# Antibody variants against a bacterial ribosome-associated protein

Our target was a bacterial ribosome-associated protein: MREFKLSTEHIELVKLLKLLRIAQTGGHAKIIVEDGEVIRNGEPEFRKRAKLVKGDVLEIMGETIKIV

We started from this antibody Fv, with each chain numbered sequentially: VH: QVQLVQSGAEVKKPGASVKVSCKGSGYFSPYSYIHWVRQAPGQRLEWIGEIFLSNRKTKYNQKFKGRVTLTVDISASTAYMELSSLRSEDTAVYYCARWELSPDDITEIWGQGTLVTVSS VL: DVVMTQSPLSLPVTPGEPASISCRSSQSLVNQYGITFLNWYLQKPGQSPQLLIYAVSERASGVPDRFSGSGSGTDFTLKISRVEAEDVGVYYCMQFFETQLTFGQGTKVEIK

Computed backbone of the complex, before any changes:
């Protein structure tokens, strides 16, 4: 399980995907998110600009990322 | 337009240390990486390491492990690379590069380079 | 480490003619979403490297359409459809699929 430490109140999902090198561009991130590939707290997240906060747990293709 | 301006050329003796600065003309976003890359004369580009600005987490090329330290002063918009125990093989131009993480595009900004010469 | 191998290492060209540069990685650069982490850089004489192509085939802002990238998996190609004098310099492929970023040896393009 990977952990991502927030330095702000939130991070947008698209930025996180680029930081973790799951996507290279916003367009890549948009496709991944809109296809339902990101599970946030047990539910698919379809908004690429969703504001992730501490405690969020993401599941992406079998990898788990916890926002801390 | 954001620019990265690096400190001037350095001449060092073997065994010394060097600290190269990399100053941005604007605010350093916390969700940015500063990468450091060097190029010895006639050689390929070689990645040294990266620092993530929000938490100052660093990752280093294992070749330099124990000799390199990356830091940042956010209030001064300045990143630093310190390389210790210098050898003649460390003679190179050292570049900083900032990867801006925009939702819509990729932006890479490179400093002008800093020549470090290691000679006796 | 992912080893990046370019060929040729020296490429003298006649202005107006095409040029092609090959880059091969020692392992696949494709993630589980089909995204390939391969960039091309140009370092003109006396200058810093500049991003030319990202994501295998996407031109960076301001890059002329005579530059194109292609490839998949481990084999990549940069093409210049008609070389101009301003295109001289050293071209590098670079992978960042792995955290330990690595560059190819460089291909020096010069006018013959």
């Amino acid at each position: 399980m990977r952990e991502f430490k927030l330095s702000t109140e939130h991070i947008e999902l698209v930025k996180l995907l680029k930081l973790l090198r799951i996507a290279q561009t916003g367009g890549h991130a948009k496709i991944i998110v809109e296809d339902g590939e990101v599970i946030r707290n047990g539910e698919p997240e379809f908004r690429k600009r969703a504001k992730l906060v501490k405690g969020d747990v993401l599941e992406i293709m079998g990898e788990t990322i916890k926002i801390v | 337009q954001v620019q990265l301006v690096q400190s001037g050329a350095e001449v060092k003796k073997p065994g010394a240390s060097v600290k190269v600065s990399c100053k941005g003309s604007g605010y350093f976003s916390p969700y940015s990486y500063i990468h450091w890359v060097r190029q010895a004369p006639g050689q390929r580009l070689e990645w040294i390491g990266e620092i993530f600005l929000s938490n100052r987490k660093t990752k280093y090329n294992q070749k330099f492990k124990g000799r390199v330290t990356l830091t940042v002063d956010i209030s001064a918009s300045t990143a630093y690379m310190e390389l210790s125990s210098l050898r003649s093989e460390d003679t190179a131009v050292y570049y900083c590069a900032r990867w801006e993480l925009s939702p819509d595009d990729i932006t890479e900004i490179w400093g002008q380079g800093t020549l470090v010469t290691v000679s006796s | 480490d992912v080893v990046m191998t370019q060929s040729p290492l020296s490429l003298p060209v006649t202005p107006g003619e095409p040029a092609s540069i090959s880059c091969r990685s020692s392992q696949s650069l494709v993630n589980q979403y089909g995204i390939t982490f391969l960039n091309w850089y140009l370092q003109k004489p006396g200058q810093s490297p500049q991003l030319l192509i990202y994501a295998v085939s996407e031109r960076a802002s301001g890059v002329p359409d005579r530059f194109s990238g292609s490839g998949s998996g481990t084999d990549f190609t940069l093409k210049i459809s008609r070389v101009e004098a301003e295109d001289v310099g050293v071209y590098y492929c670079m992978q960042f699929f792995e955290t330990q970023l690595t560059f190819g040896q460089g291909t020096k393009v010069e006018i013959k």

All structures and binding effects here were predicted by computation, not measured.

## VH CDR2 and the VL loops

Round 1 combined VH F52Y with VL Q32E, A55G and F96D. The predicted outcome for target engagement was a loss. Neither this variant nor the starting design could be placed reliably on the target, so no contact explained the difference. The start remained our reference, the best design so far.

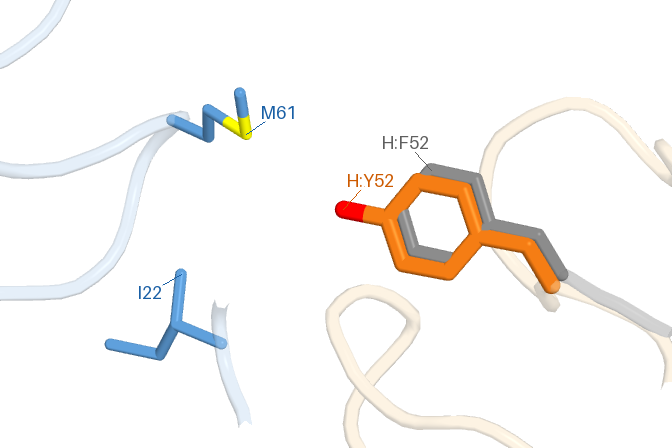
VH F52Y near target Ile22 and Met61, with the old binder overlaid on the new pose, the old side chain in gray, the new in orange and target residues in blue. In every panel, a dashed line is a polar contact in that particular model; the description keeps to bonds found in a majority of the models.

Round 2 tried VL F96E alone. According to the prediction, it made the binder worse at holding the target. The binding geometry was still uncertain, though both variants with an acid in place of this aromatic ring had now lost ground. We kept VL Phe96.

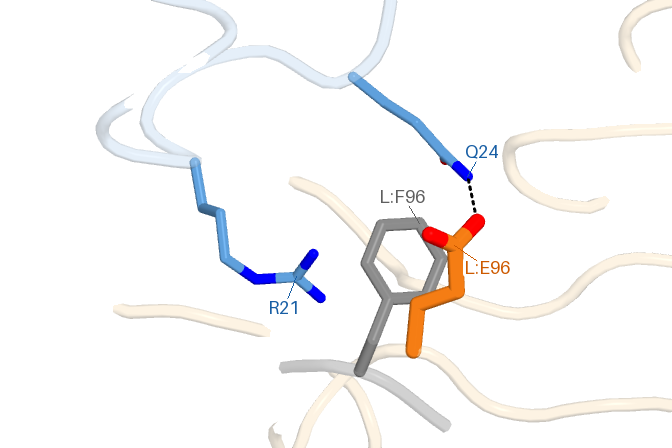
VL F96E beside target Arg21 and Gln24.

In round 3, the VL T99D variant was a stronger predicted binder than the reference, and replaced it. The complex now had a credible arrangement, yet the new CDR3 aspartate made no consistent contact with the target. Longer-range attraction to target Arg21 may have helped, but direct contacts did not explain the gain.

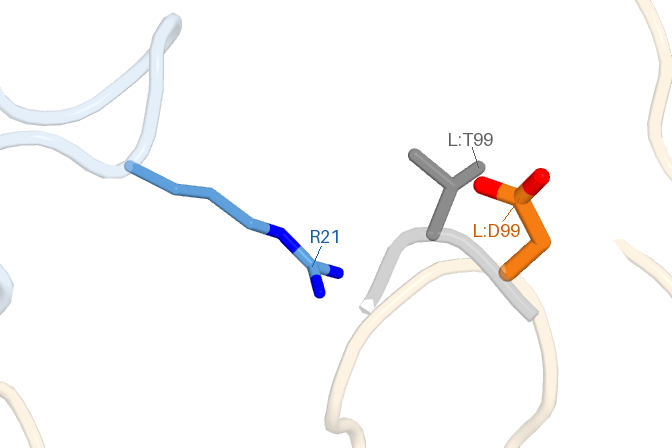
VL T99D with target Arg21.

Round 4 brought VL F37W, which appeared beneficial to modelled binding. This CDR1 phenylalanine had rested against target Arg21, and the larger tryptophan reached Gln24 as well. VH Glu50 gained a salt bridge to the same arginine, while VH Tyr33 settled against it and hydrogen-bonded to the backbone of target Leu19.

In exchange, VH Phe52 left target Leu19, VH Asp104 lost its salt bridge to target Arg49, and VL Asn31 lost its hydrogen bond to the Arg21 backbone. Better enclosure of the Arg21 side chain plausibly outweighed those losses. We carried the tryptophan forward.

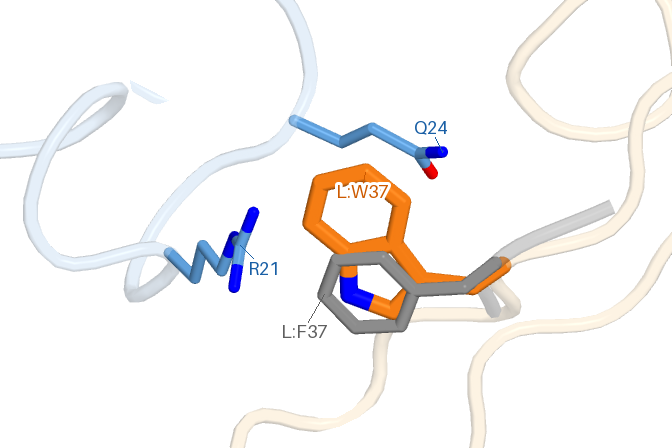
VL F37W beside target Arg21 and Gln24.

## VH CDR3 and target Lys18

Round 5 took us to VH D104P. For this binder, the mutation was predicted to hinder binding, and we dropped it. The aspartate had only grazed target Lys18, and proline found no lasting contact. However, VH Ser102 lost its backbone hydrogen bond to that lysine, and VH Tyr31 lost its packing against target Thr8. Proline restricts the backbone, so it may have reshaped the loop.

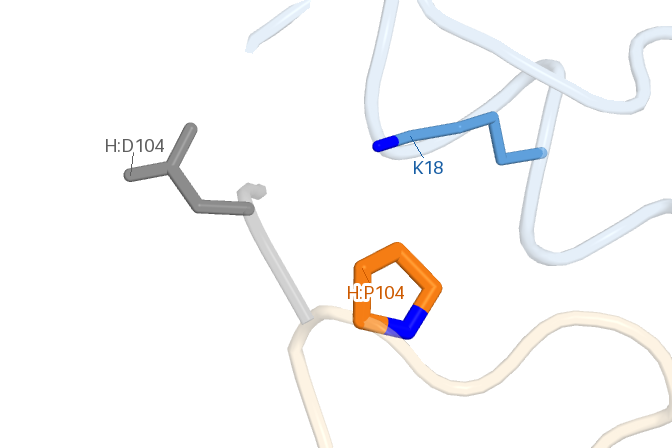
VH D104P near target Lys18, with the old binder overlaid on the new pose.

Upon VH P103S in round 6, the complex was predicted to form about as readily as before. Proline had brushed target Val14, Lys18 and Gly26; serine brushed Glu12, Val14 and Lys18, while VH Phe52 regained target Leu19. Trading one set of light contacts for another apparently mattered little, and the reference stayed.

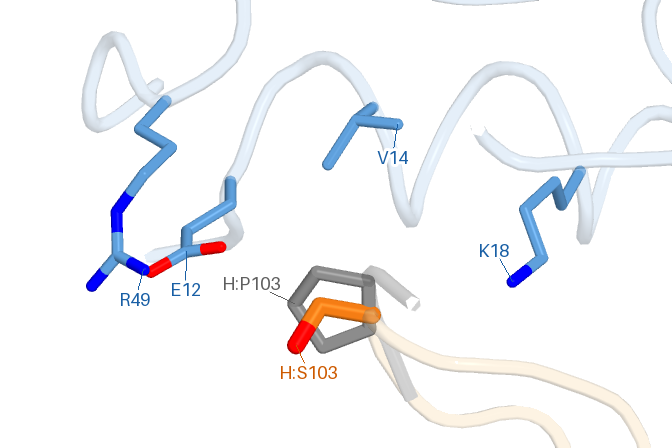
VH P103S among target Glu12, Val14, Lys18 and Arg49.

## Target Arg21 and the surrounding loops

Round 7 tested VH Y33L, and the computed outcome for engagement was a large loss. The tyrosine had lain against target Arg21 and hydrogen-bonded to the Leu19 backbone. With leucine, no dependable arrangement emerged. A flat ring suits arginine's planar, positive group, and a branched aliphatic chain was probably a poor substitute.

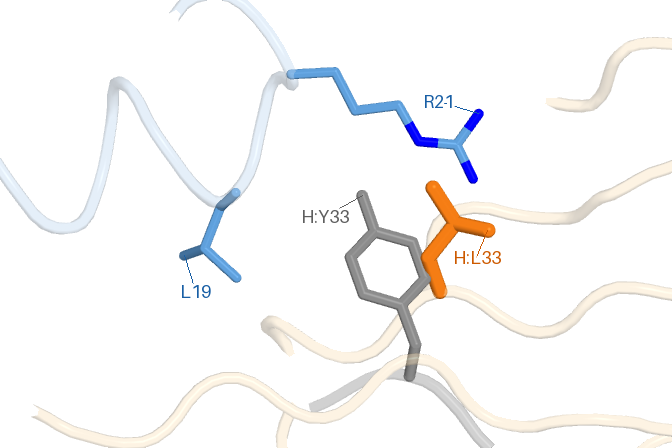
VH Y33L beside target Leu19 and Arg21.

Round 8 was VL W37Y. According to the prediction, it left the binder much worse at holding the target. Tryptophan had covered target Arg21 and Gln24, whereas the tyrosine variant had no trustworthy placement. Because phenylalanine had supported a defined complex earlier, the added hydroxyl was a likelier culprit than the smaller ring alone.

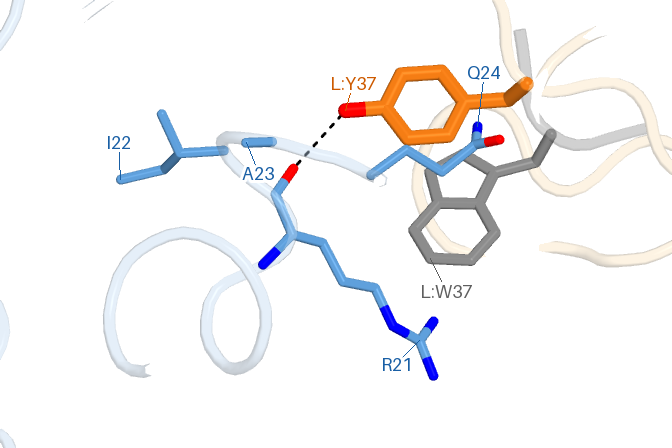
VL W37Y with target Arg21, Ile22, Ala23 and Gln24.

In round 9, the VH H35D variant was a far weaker predicted binder than the reference. Histidine had only skimmed target Arg21, and the variant's position on the target was unresolved. You might expect an acid to suit a nearby arginine, but this position usually lies partly buried near the junction of VH and VL, where an unpaired charge could have been costly.

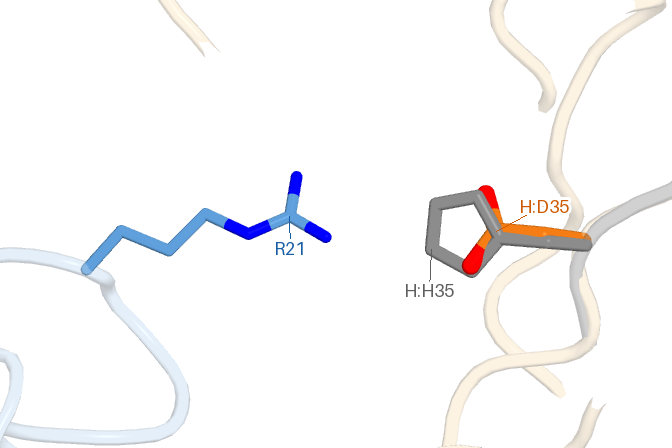
VH H35D near target Arg21, with the variant overlaid on the earlier pose.

Round 10 combined VH E50Y and D105W with VL I35W and Y54D. The set appeared severely detrimental to modelled binding. In the reference, VH Glu50 had paired with target Arg21, and VL Ile35 had leaned on target Gln24 and His28. Lighter contacts had linked VH Asp105 to target Lys18, and the framework residue VL Tyr54 to target Gln24 and Thr25.

The variant gave no convincing complex. Removing a salt bridge while adding bulky rings could explain that, although we could not blame any single mutation.

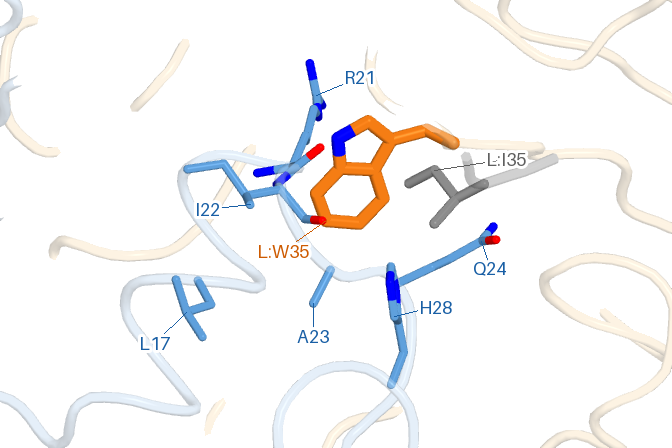
VL I35W overlaid on the earlier pose, near target residues including Ala23, Gln24 and His28.

Round 11 grouped VH F52Y, P103T, D104Q and D105Q. For this binder, they greatly hindered predicted binding. VH Phe52 had sat against target Phe4, and all three CDR3 residues had grazed target Lys18, with the proline also near Val14 and Gly26. The new contacts could not be established. Removing two acids near a lysine may have weakened the attraction, but that effect was not isolated.

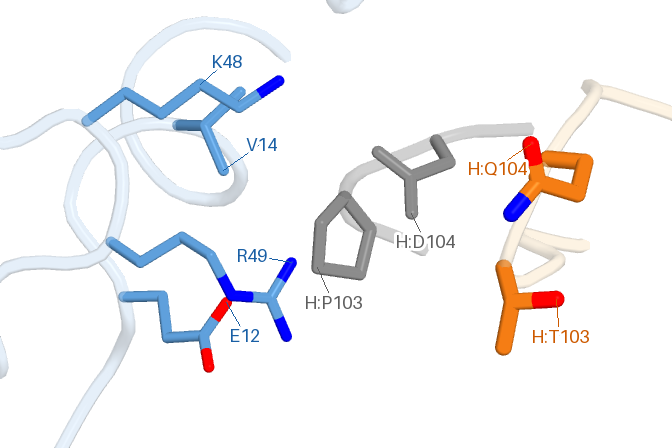
VH P103T and D104Q overlaid on the earlier pose, with target Glu12, Val14, Lys48 and Arg49.

## VH CDR1 and CDR2

Upon VH Y31W in round 12, the complex was predicted to form far less readily. Tyrosine had nestled among target Phe4, Ser7, Thr8, Ile11, Lys15 and Leu19, hydrogen-bonding to the backbones of Ser7 and Thr8 and to the Thr8 side chain. The tryptophan variant found no reliable fit, perhaps because its larger ring could reproduce neither that shape nor those bonds.

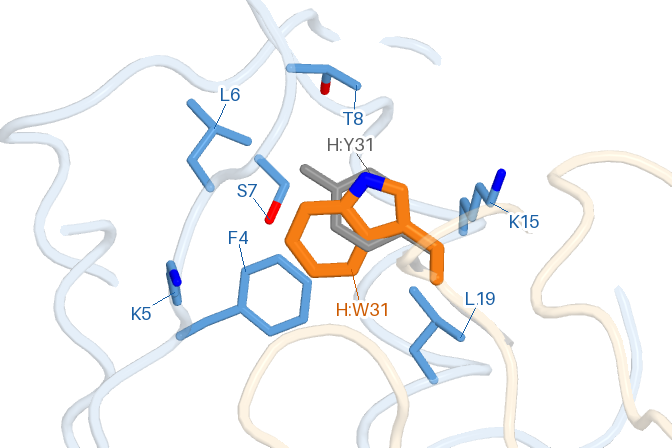
VH Y31W overlaid on the earlier pose, among target residues including Phe4, Ser7, Thr8, Lys15 and Leu19.

Round 13 tried VH Y33D. The predicted outcome for engagement was a large loss, and the geometry again became uncertain. Like leucine, aspartate removed the ring against target Arg21 and the hydroxyl that reached the Leu19 backbone. A complementary charge apparently could not compensate. Our reference was still the design from round 4.

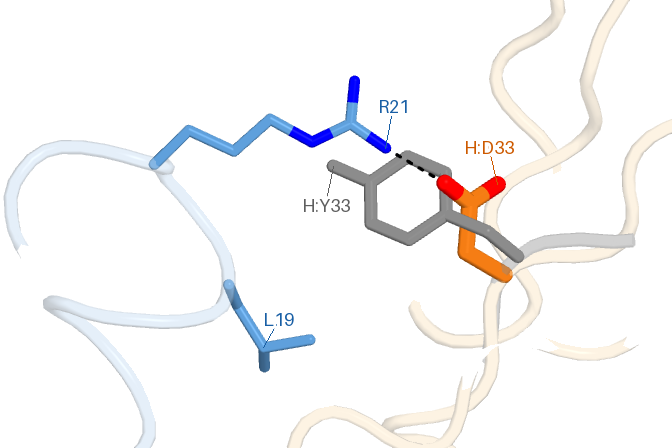
VH Y33D beside target Leu19 and Arg21.

Round 14 introduced VH S54N. According to the prediction, it made the binder better at holding the target. Serine had hydrogen-bonded to target Ser7; asparagine instead lay against Phe4 and Lys5 and bonded to the Lys5 backbone, suggesting that the amide's longer reach helped.

Elsewhere, VL Glu58 gained contact with target Thr25, while VH Pro30, Tyr31 and Phe52 lost their packing against target Ser7, Thr8 and Phe4, respectively. This variant became the reference.

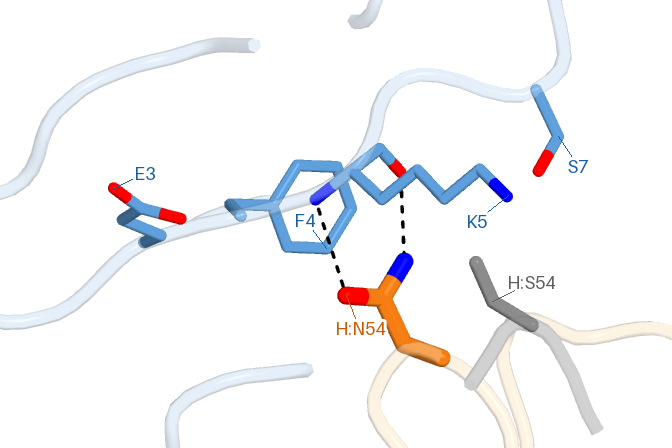
VH S54N with target Glu3, Phe4, Lys5 and Ser7.

## The VL loops around target Gln24

Round 15 combined VH Y33F and N55D with VL I35V and W37F. This variant was a stronger predicted binder than the reference, and all four mutations went forward. VL Val35 met target Ala23, Gln24 and His28, where isoleucine had by then been resting only on His28. VL Phe37 kept the tryptophan's contacts with target Arg21 and Gln24.

VH Phe33 gave up the tyrosine's hydrogen bond and only brushed target Leu19 and Arg21, while VH position 55 had no persistent contact before or after. The three packing contacts lost in round 14 returned, although VH Asn54 stopped packing against target Phe4 and Lys5. We could not assign individual credit, but in this combination both the VH Tyr33 hydroxyl and the VL tryptophan were dispensable.

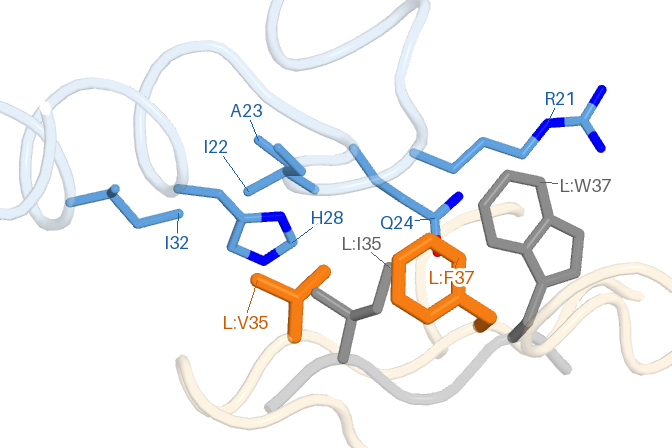
VL I35V and W37F among target residues including Arg21, Ala23, Gln24 and His28.

Round 16 combined VH P103S with VL Q32E, V35I and A55G. Together they appeared strongly detrimental to computed binding, and we kept none. VH Pro103 had contacted target Val14 and made a backbone hydrogen bond to Lys18; serine bonded to Glu12 instead. VL Glu32 lost the glutamine's contact with target Met61, VL Gly55 retained little of the alanine's contact with target Gln24, and VL Ile35 kept the valine's partners.

VL Asp99 gained a salt bridge to target Arg21, but VL Asn31 lost its bond to the target Ile22 backbone, and VL Tyr33 left target Ile32 and Glu37. Since VH P103S alone had been neutral in an earlier reference, a loosened VL surface was a plausible explanation.

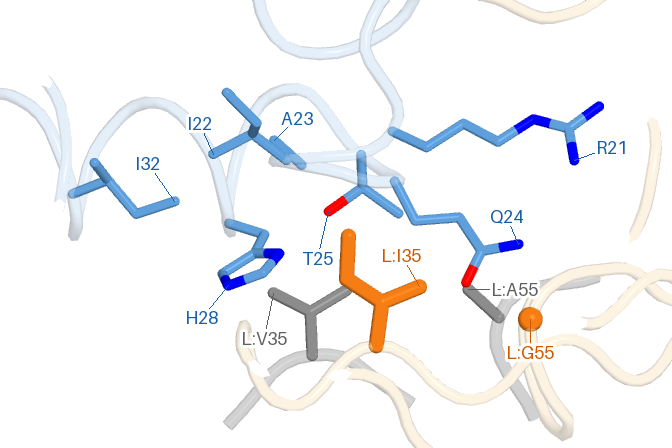
VL V35I and A55G near target residues including Ala23, Gln24, Thr25 and His28.

## VH CDR1 and VL CDR2

Round 17 tested VH Y31N. For this binder, it sharply hindered predicted binding, and we kept the tyrosine. Its broad packing and its hydrogen bonds to target Ser7 and Thr8 gave way to an undefined interface. Asparagine can form hydrogen bonds, but was probably too short to fill the site. Both a larger and a smaller replacement had now fared badly.

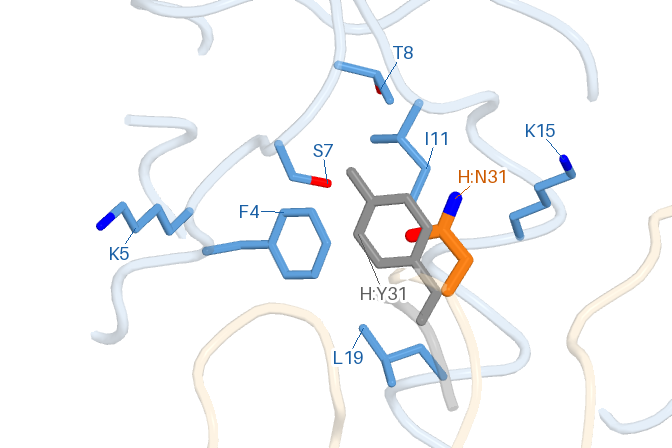
VH Y31N among target residues including Phe4, Ser7, Thr8, Ile11 and Leu19.

Upon VL A55Q in round 18, the complex was predicted to form much less readily, so the reference stood. Glutamine touched target Gln24 as alanine had, but the neighbouring contacts shifted. VL Asn31 moved its hydrogen bond from the backbone of target Ile22 to that of Arg21, and VL Gln32 left target Met61. VL Tyr33 lost target Ile32 while gaining a hydrogen bond to Glu63. The longer side chain may have nudged the target out of register with VL CDR1.

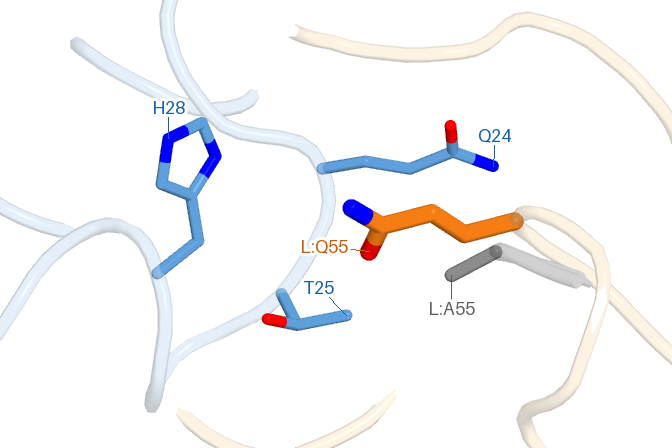
VL A55Q beside target Gln24, Thr25 and His28.

## The whole interface

The best design overall came from round 15, with a confidently modelled interface and far better predicted binding than the start. It carried VH Y33F, S54N and N55D with VL I35V and T99D, while VL position 37 had returned to phenylalanine.

Its sequences were: VH: QVQLVQSGAEVKKPGASVKVSCKGSGYFSPYSFIHWVRQAPGQRLEWIGEIFLNDRKTKYNQKFKGRVTLTVDISASTAYMELSSLRSEDTAVYYCARWELSPDDITEIWGQGTLVTVSS VL: DVVMTQSPLSLPVTPGEPASISCRSSQSLVNQYGVTFLNWYLQKPGQSPQLLIYAVSERASGVPDRFSGSGSGTDFTLKISRVEAEDVGVYYCMQFFEDQLTFGQGTKVEIK

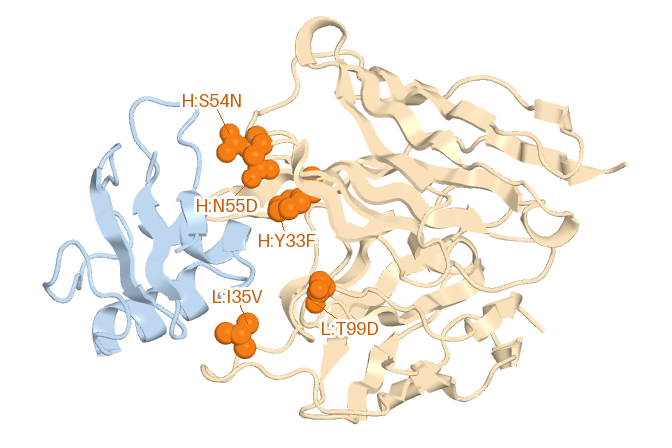
The whole final complex, with the target in pale blue, the binder in pale orange and side chains that differ from the start as orange spheres.

So what did this target want from a binder? The predictions favored tyrosine at VH 31, combining broad packing with hydrogen bonds to target Ser7 and Thr8, supported by VH Phe52 and an asparagine at VH 54. Around target Arg21, they favored a salt bridge from VH Glu50 and aromatic rings at VH 33, VL 37 and VL 96, with an aspartate at VL 99. VH CDR3 held target Lys18 through Leu101 and backbone hydrogen bonds.

On the VL side, the favored design spread Tyr33 across target Ile22, Ile32, Glu37, Ile60 and Met61, and set the compact VL Val35 and Ala55 against target Gln24. The predictions argued against resizing VH Tyr31, removing the ring at VH 33, and placing an acid at VH 35 or VL 96, proline at VH 104, tyrosine at VL 37 or glutamine at VL 55.